Mutating a minibinder against frataxin

The binder covers the face of a β-sheet and an adjoining short helical stretch on frataxin from Hamiltosporidium. This surface mixes polar side chains with valines, prolines and a tryptophan.

Target sequence: MIPNTLPHTLYTQLANKTLSNIYDYLDNQNIDSTLDYTNSVITYKVAGIGDYVFNKQPPLQQLWVSSPLSGPSHFECKDKQFIENKSKEEITGFIKKEIESIINKRNKR

Starting binder, a 73-residue miniprotein: DNFENRLSREDIRRLRRATEALLRENGIPDEEIEEYVDWGVDLLVALVKNGIVTLEEADKRVEVYVRELLAAR

Predicted structure:
């Protein structure tokens, strides 16, 4: 059974665009954090919570996330999106949900 | 250059060899090894540079990388 394989140039374009969008989203959050994008790896260190890591895994045509809240996740490239197979979550929605959870906890009275 | 939070070329070569060996030990075909190693080491370098792991922890992080790769395949 042949997996869904894109040309590597298309995967790279989609992955880079997705990481750029995630970087911009995180950069606009007003929480005590440090954000970096080195060697195609996003690191997002959130004070009091832990470290998020986003990286490309081109041989598998995936994007990987290590979350201090939910652990590791692998998002496959499907229909120009990156989707986690079990949860069916799209990677950008996934990170937005986790960041919103962090913000809500910090905003409690 | 022997800064605690920086990787020398020799450190990188050591991490590459360790990653390659562990991938082979777990049955990864030779034709896939180089790319997995390239991307794995790029990740480890970024983690060390950003203070997420120390250089010693990066050596141990190779096992984590390979385990995650096997789970993701």

The binder's second helix lies across the target from D36 and K45 to P58 and P59, while its third meets target Q57, L60, W64 and H74. All structures and effects on binding here are computed, and none is measured. Each mutant is compared with the parent sequence, the best design so far.

1. Binder W39 rests on target K56 and P58, and binder N50 hydrogen-bonds to target D36. With W39→A + N50→T, is the predicted complex more or less stable? More stable, and this mutant becomes the parent sequence. A39 only grazes the target. T50 loses that hydrogen bond but stays against target D36 and T43, its backbone still bonded to K45. Removing the bulky tryptophan may let the helix settle, though neither mutation is tested alone.

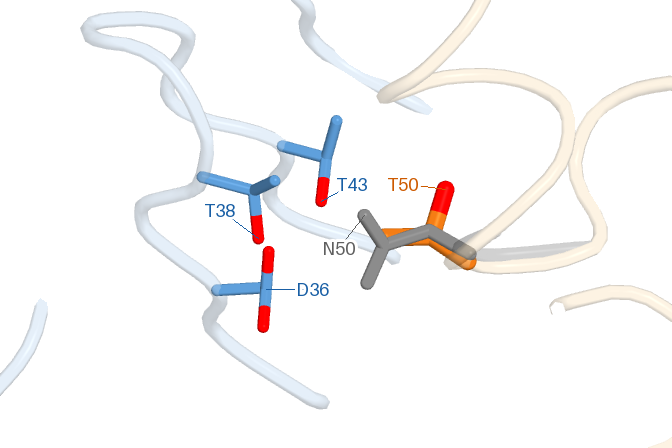
N50→T beside target D36, T38 and T43, with the old side chain gray, the new one orange and target residues blue. Here and below, any dashes link polar atoms that lie close in one sampled model; a bond that most other predictions lack is treated as absent in the text.

2. In the second helix, Y36 covers target Q57, P59 and L60, L47 meets target V53, and K49 brushes target T38. Does Y36→F + L47→I + K49→H leave predicted binding better or worse? Neither; it looks about equal, and the parent sequence stays. F36 and I47 keep the same partners, while H49 makes no lasting contact. Similar hydrophobic side chains seem sufficient at 36 and 47.

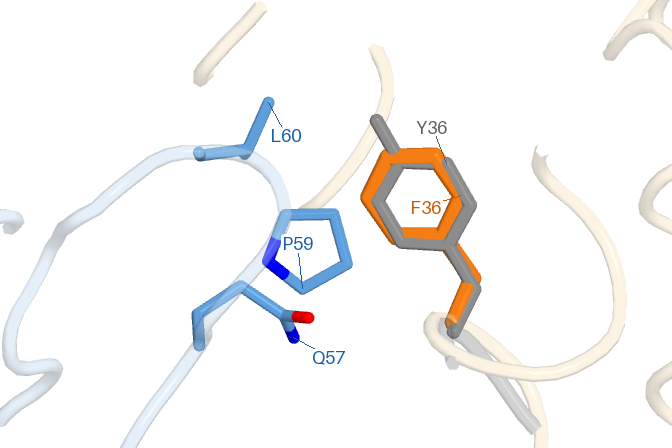
Y36→F with target Q57, P59 and L60.

3. Binder Y36 lies by target P59, T50 against target D36 and T43, and A72 against target W64 and H74. Does predicted binding survive Y36→F + T50→K + A72→G intact? No, it weakens sharply. K50 gains a salt bridge to target D36 and hydrogen bonds nearby, but G72 hardly reaches the target and F36 loses Q57. Since F36 was tolerated before, the long lysine or the missing alanine methyl is the likelier cause.

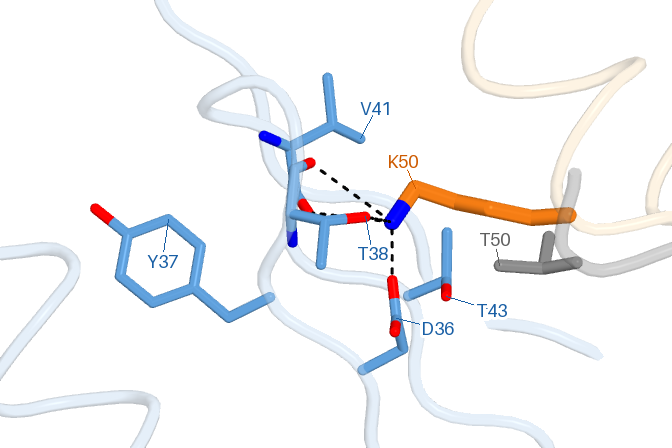
T50→K with target D36, Y37, T38, V41 and T43.

4. Binder A39 skims target K56 to P58, T50 adjoins target D36, and A72 meets target W64 and H74. Would A39→D + T50→E + A72→S make the modelled complex more or less stable? Much less stable. D39 touches target P58, and E50 puts its negative charge near target D36. S72 hydrogen-bonds to target Q62 and H74, while binder E68 loses its hold on H74. Charge repulsion and disturbed packing could both contribute.

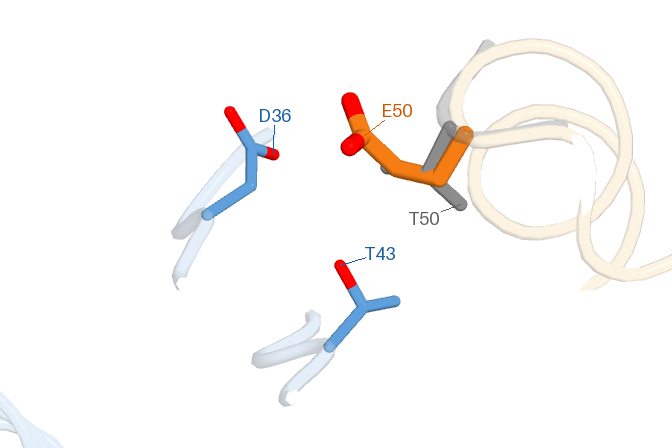
T50→E with target D36 and T43.

5. Binder E35 touches target P59. Binder Y65 and E68 both lie against target W64 and hydrogen-bond to target Q57 and H74, respectively. Is E35→D + Y65→F + E68→K expected to bind better or worse? Far worse. D35 keeps its contact, but both hydrogen bonds vanish and F65 leaves W64. The third helix probably relies on these polar groups to hold its position.

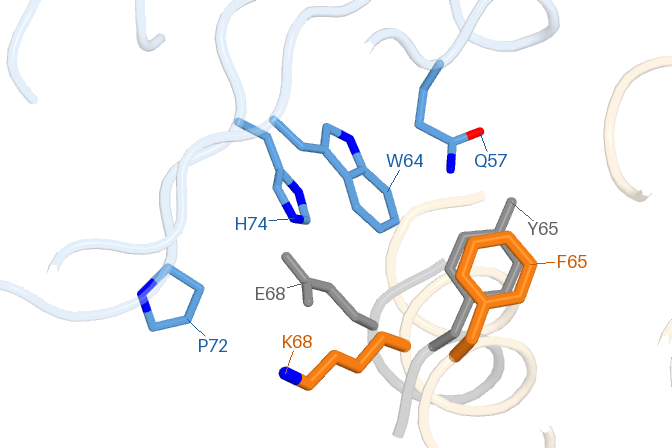
E68→K and Y65→F with target Q57, W64, P72 and H74.

6. Binder E35 sits by target P59, and A72 by target W64 and H74. Does modelled binding come through E35→M + A72→G intact? No, it weakens. M35 reaches further, to target H8 and P58, but G72 has no stable contact and binder R73 leaves target L60. Glycine removes a methyl group and tends to loosen helices, so it is again a suspect.

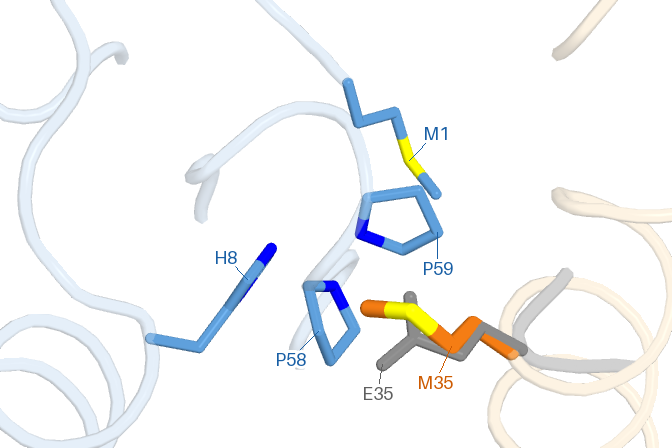
E35→M with target M1, H8, P58 and P59.

7. Binder E35 contacts target P59, and the terminal R73 contacts target L60. With E35→K + R73→I, is the predicted complex more or less stable? About equally stable, so the parent sequence is kept. K35 still meets P59, I73 only brushes L60, and binder A72 slips off target W64. Neither original charge appears essential.

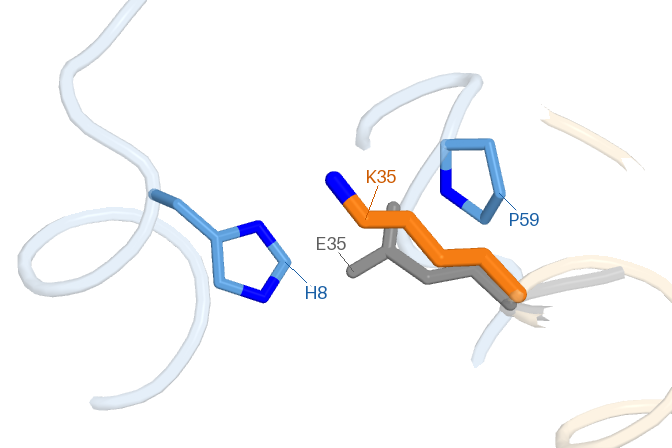
E35→K with target H8 and P59.

8. Binder D1 has no regular partner, E35 touches target P59, and L69 lies among target Q57, L60 and W64. Does D1→S + E35→G + L69→V make predicted binding better or worse? Better, and all three mutations enter the parent sequence. S1 stays free, G35 scarcely meets the target, and V69 keeps only W64. Lost contacts do not explain a gain, though smaller side chains may allow an easier fit.

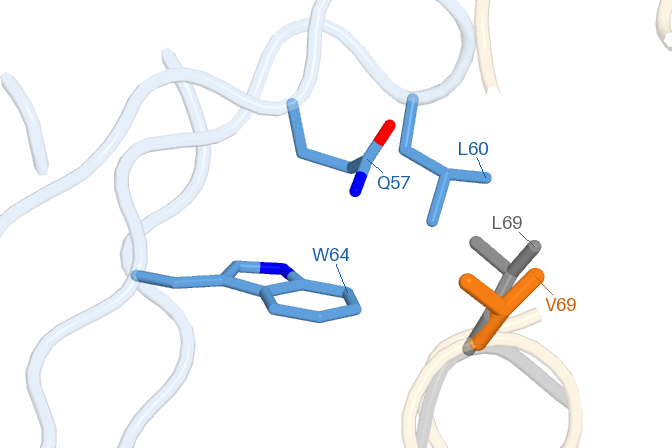
L69→V with target Q57, L60 and W64.

9. A18 and L22, in the binder's first helix, make no lasting target contact. Does predicted binding survive A18→R + L22→V? Yes, essentially unchanged, and the parent sequence stands. Binder A39 settles against target Q57, but neither new residue engages the target, which probably explains the tolerance.

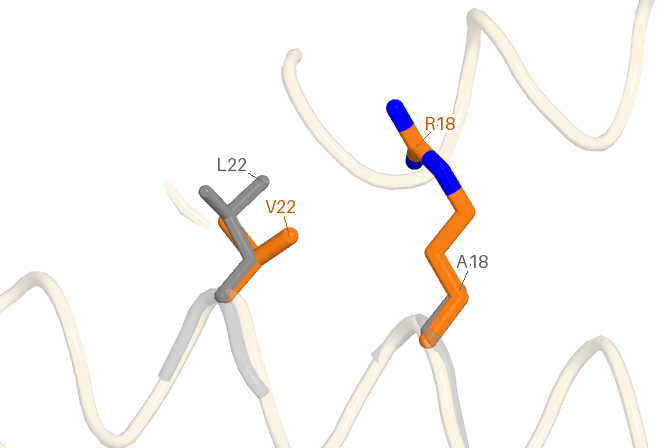
A18→R and L22→V, with no target residue near enough to draw.

10. Binder E4, in the opening loop, and T19, in the first helix, also lack target partners. Would E4→H + T19→V make the computed complex more or less stable? About equally stable, so neither is adopted. H4 and V19 remain off the interface, where their chemistry seems to matter little.

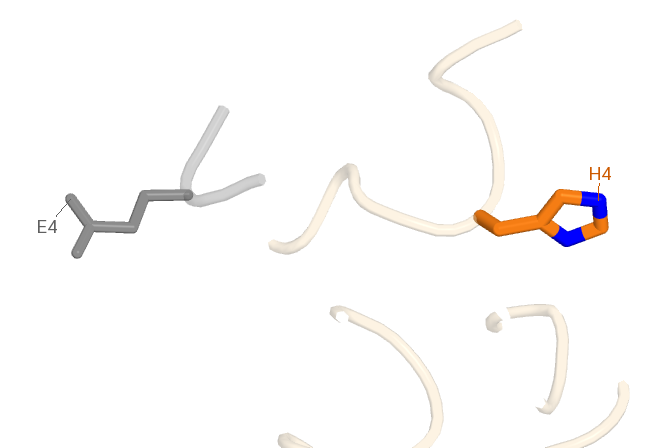
E4→H, with the old binder laid onto the new pose and no target residue near enough to draw.

11. Binder L43, A46 and L47 meet N55, V41 and V53 of the target sheet, respectively. Is L43→Q + A46→Y + L47→F predicted to bind better or worse? Far worse. Y46 adds hydrogen bonds to target D36 and T38, and F47 keeps V53, but Q43 nearly loses N55. Binder D42 and T50 also lose contacts. The large rings may crowd the helix against the sheet, or glutamine may replace leucine poorly.

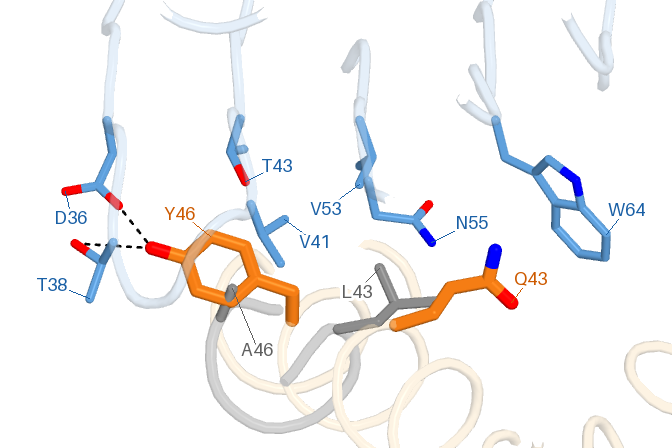
A46→Y and L43→Q with target D36, T38, V41, T43, V53, N55 and W64.

12. Binder K49 now forms a salt bridge with target D36 and a hydrogen bond to T38, while binder I52 rests on target T43, K45 and D51. Does predicted binding survive K49→I + I52→V? Yes, at about the same level, leaving the parent sequence in place. I49 still touches T38, and V52 keeps T43 and D51. The salt bridge seems dispensable, perhaps because water competes for such charges.

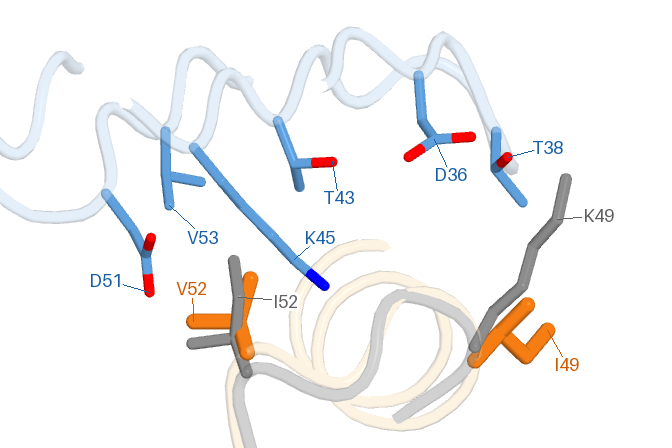
I52→V and K49→I with target D36, T38, T43, K45, D51 and V53.

13. Binder Y36 spans target Q57, P59 and L60, and binder L43 meets target N55. With Y36→K + L43→W, is the modelled complex more or less stable? Much less stable. The binder cannot be placed reliably, so its new contacts are unknown. Losing a ring over the proline or forcing tryptophan against the sheet could each be responsible.

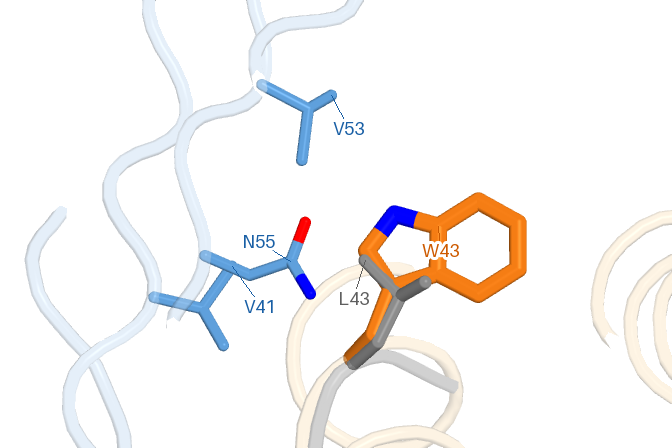
L43→W with target V41, V53 and N55, the mutant laid onto the earlier design's pose.

14. Binder A39 lightly brushes target K56 to P58, and binder V69 leans on target W64. Does A39→L + V69→T leave predicted binding better or worse? Far worse. L39 makes fuller contact with target Q57, P58 and P59, while T69 almost loses W64. Bulk at 39 may prop the helix up, and threonine, though shaped like valine, offers the tryptophan a more polar surface.

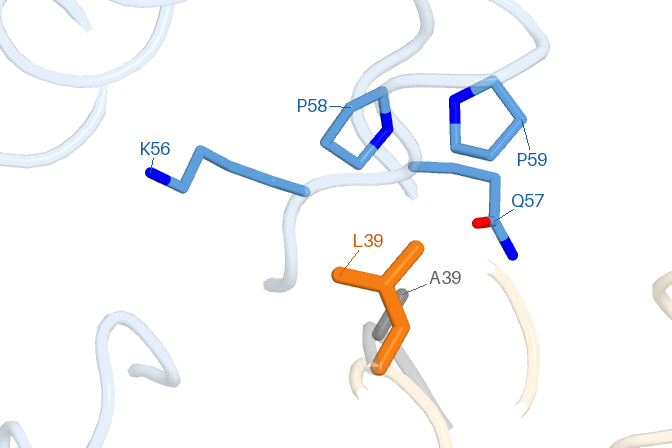
A39→L with target K56, Q57, P58 and P59.

15. Binder E4, L7 and L55 have no steady partners on the target. Does computed binding survive E4→H + L7→I + L55→F? Yes, with little change, and the parent sequence is retained. The new residues also stay clear of the target. Target N39 trades its contact with binder D42 for a hydrogen bond to binder K49, apparently without consequence.

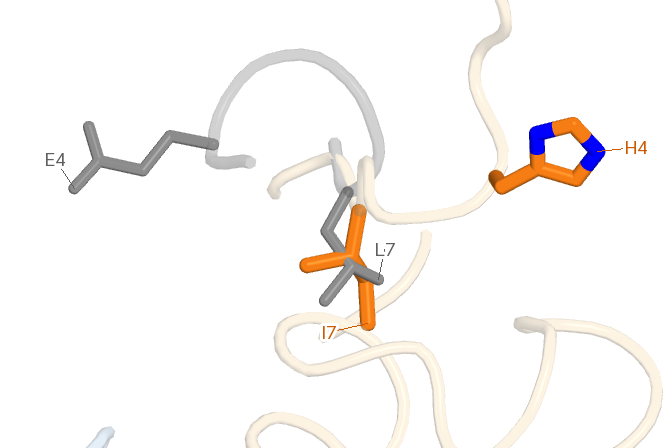
E4→H and L7→I, with the old binder laid onto the new pose and no target residue near enough to draw.

16. Binder I52 lies on target T43, K45 and D51, and binder E68 touches target W64 and hydrogen-bonds to H74. Would I52→D + E68→I make the predicted complex more or less stable? Less stable. D52 forms a salt bridge with K45 but approaches the like-charged D51. I68 loses H74, and binder A72 loses both W64 and H74. Either site could contribute, and the result echoes the earlier loss of E68.

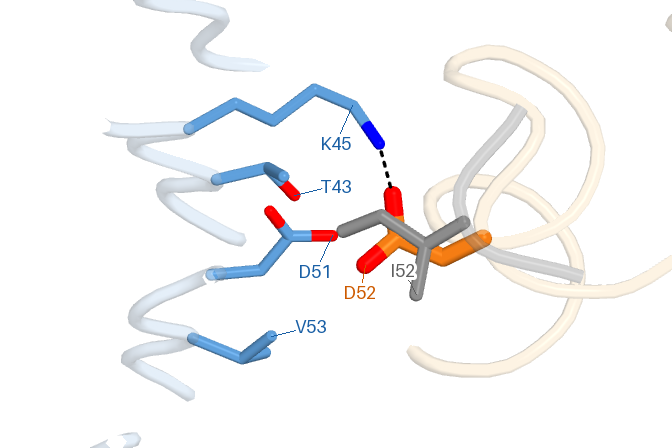
I52→D with target T43, K45, D51 and V53.

17. Binder R6 is off the interface, and T50 sits against target D36 and T43. Is R6→D + T50→N expected to bind better or worse? Neither; binding looks about equal, so the parent sequence stays. D6 finds no partner, while N50 hydrogen-bonds to both target residues. Either small neutral side chain seems to suit 50, suggesting that W39→A supplied the first mutant's gain.

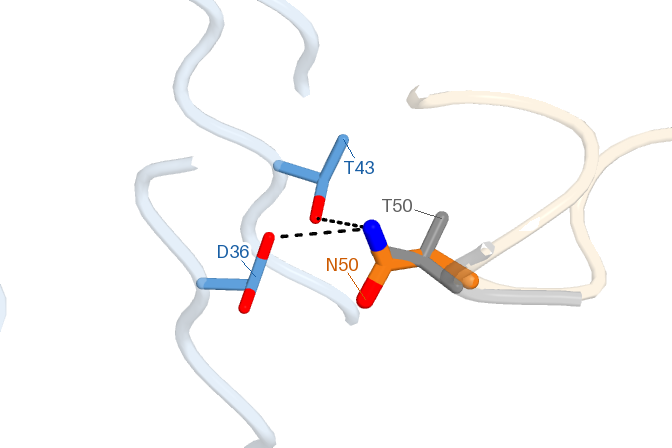
T50→N with target D36 and T43.

18. Binder A46 touches target V41, and R73 touches target L60. Does predicted binding survive A46→V + R73→H? Yes, about unchanged, and neither mutation is kept. V46 adds contact with target T38, H73 disengages, and binder A72 loses target H74. There seems to be room for modest growth at 46.

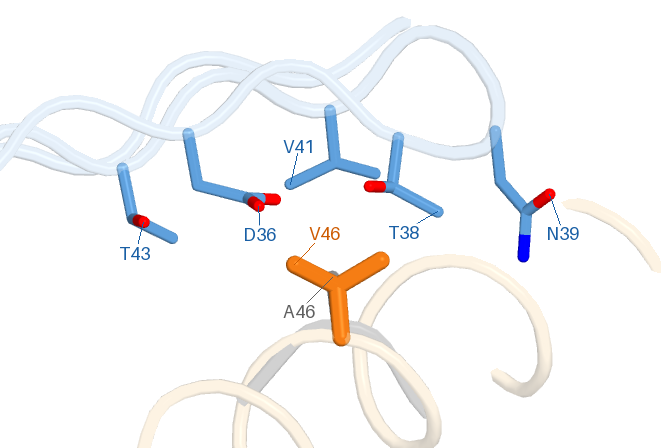
A46→V with target D36, T38, N39, V41 and T43.

19. Binder Y36 covers target Q57, P59 and L60, and binder D42 meets target N39. With Y36→F + D42→N, is the modelled complex more or less stable? About equally stable, so the parent sequence remains. Both replacements keep their contacts, implying that neither the tyrosine hydroxyl nor the aspartate charge is needed.

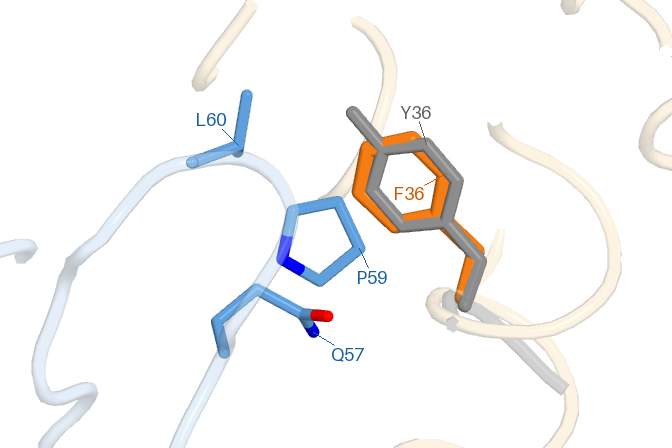
Y36→F with target Q57, P59 and L60.

The best design is the eighth mutant, which carries D1→S + E35→G + W39→A + N50→T + L69→V. It is predicted to bind better than the starting binder, and its interface is modelled with confidence.

Final binder: SNFENRLSREDIRRLRRATEALLRENGIPDEEIEGYVDAGVDLLVALVKTGIVTLEEADKRVEVYVREVLAAR

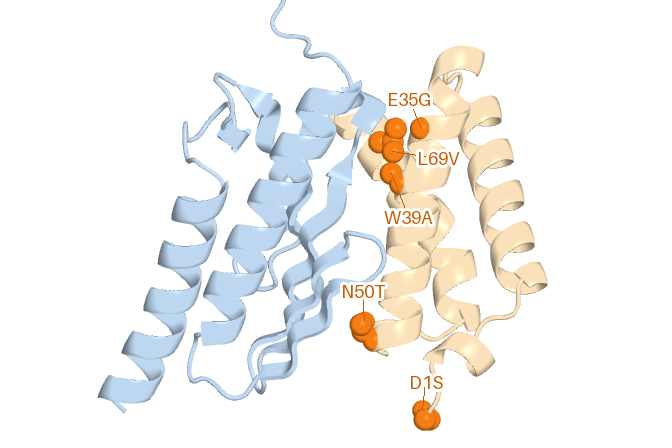
The final complex, with the target pale blue, the binder pale orange and side chains that differ from the start as orange spheres.

What does this target want from a binder? Because the mutations come in groups, the preferences are inferences. Along the binder's second helix, the predictions favor an aromatic ring at 36 over target P59 and L60, alanine at 39, leucine at 43, alanine or valine at 46, and leucine or isoleucine at 47 against target V53. Position 50 suits threonine or asparagine beside target D36, and 52 suits isoleucine or valine.

On the third helix, the predictions favor Y65 and E68 for their hydrogen bonds to target Q57 and H74, with V69 and A72 against target W64. Binder positions 35, 49 and 73 look more forgiving, as do the tested sites off the interface.

The predictions disfavor larger side chains at 39, bulky rings at 43 or 46, and charges at 36, 50 or 52. They also disfavor threonine at 69, glycine or serine at 72, and replacing Y65 or E68. An added salt bridge or hydrogen bond is no guarantee of stronger predicted binding, and a close fit with modest side chains appears to count for more.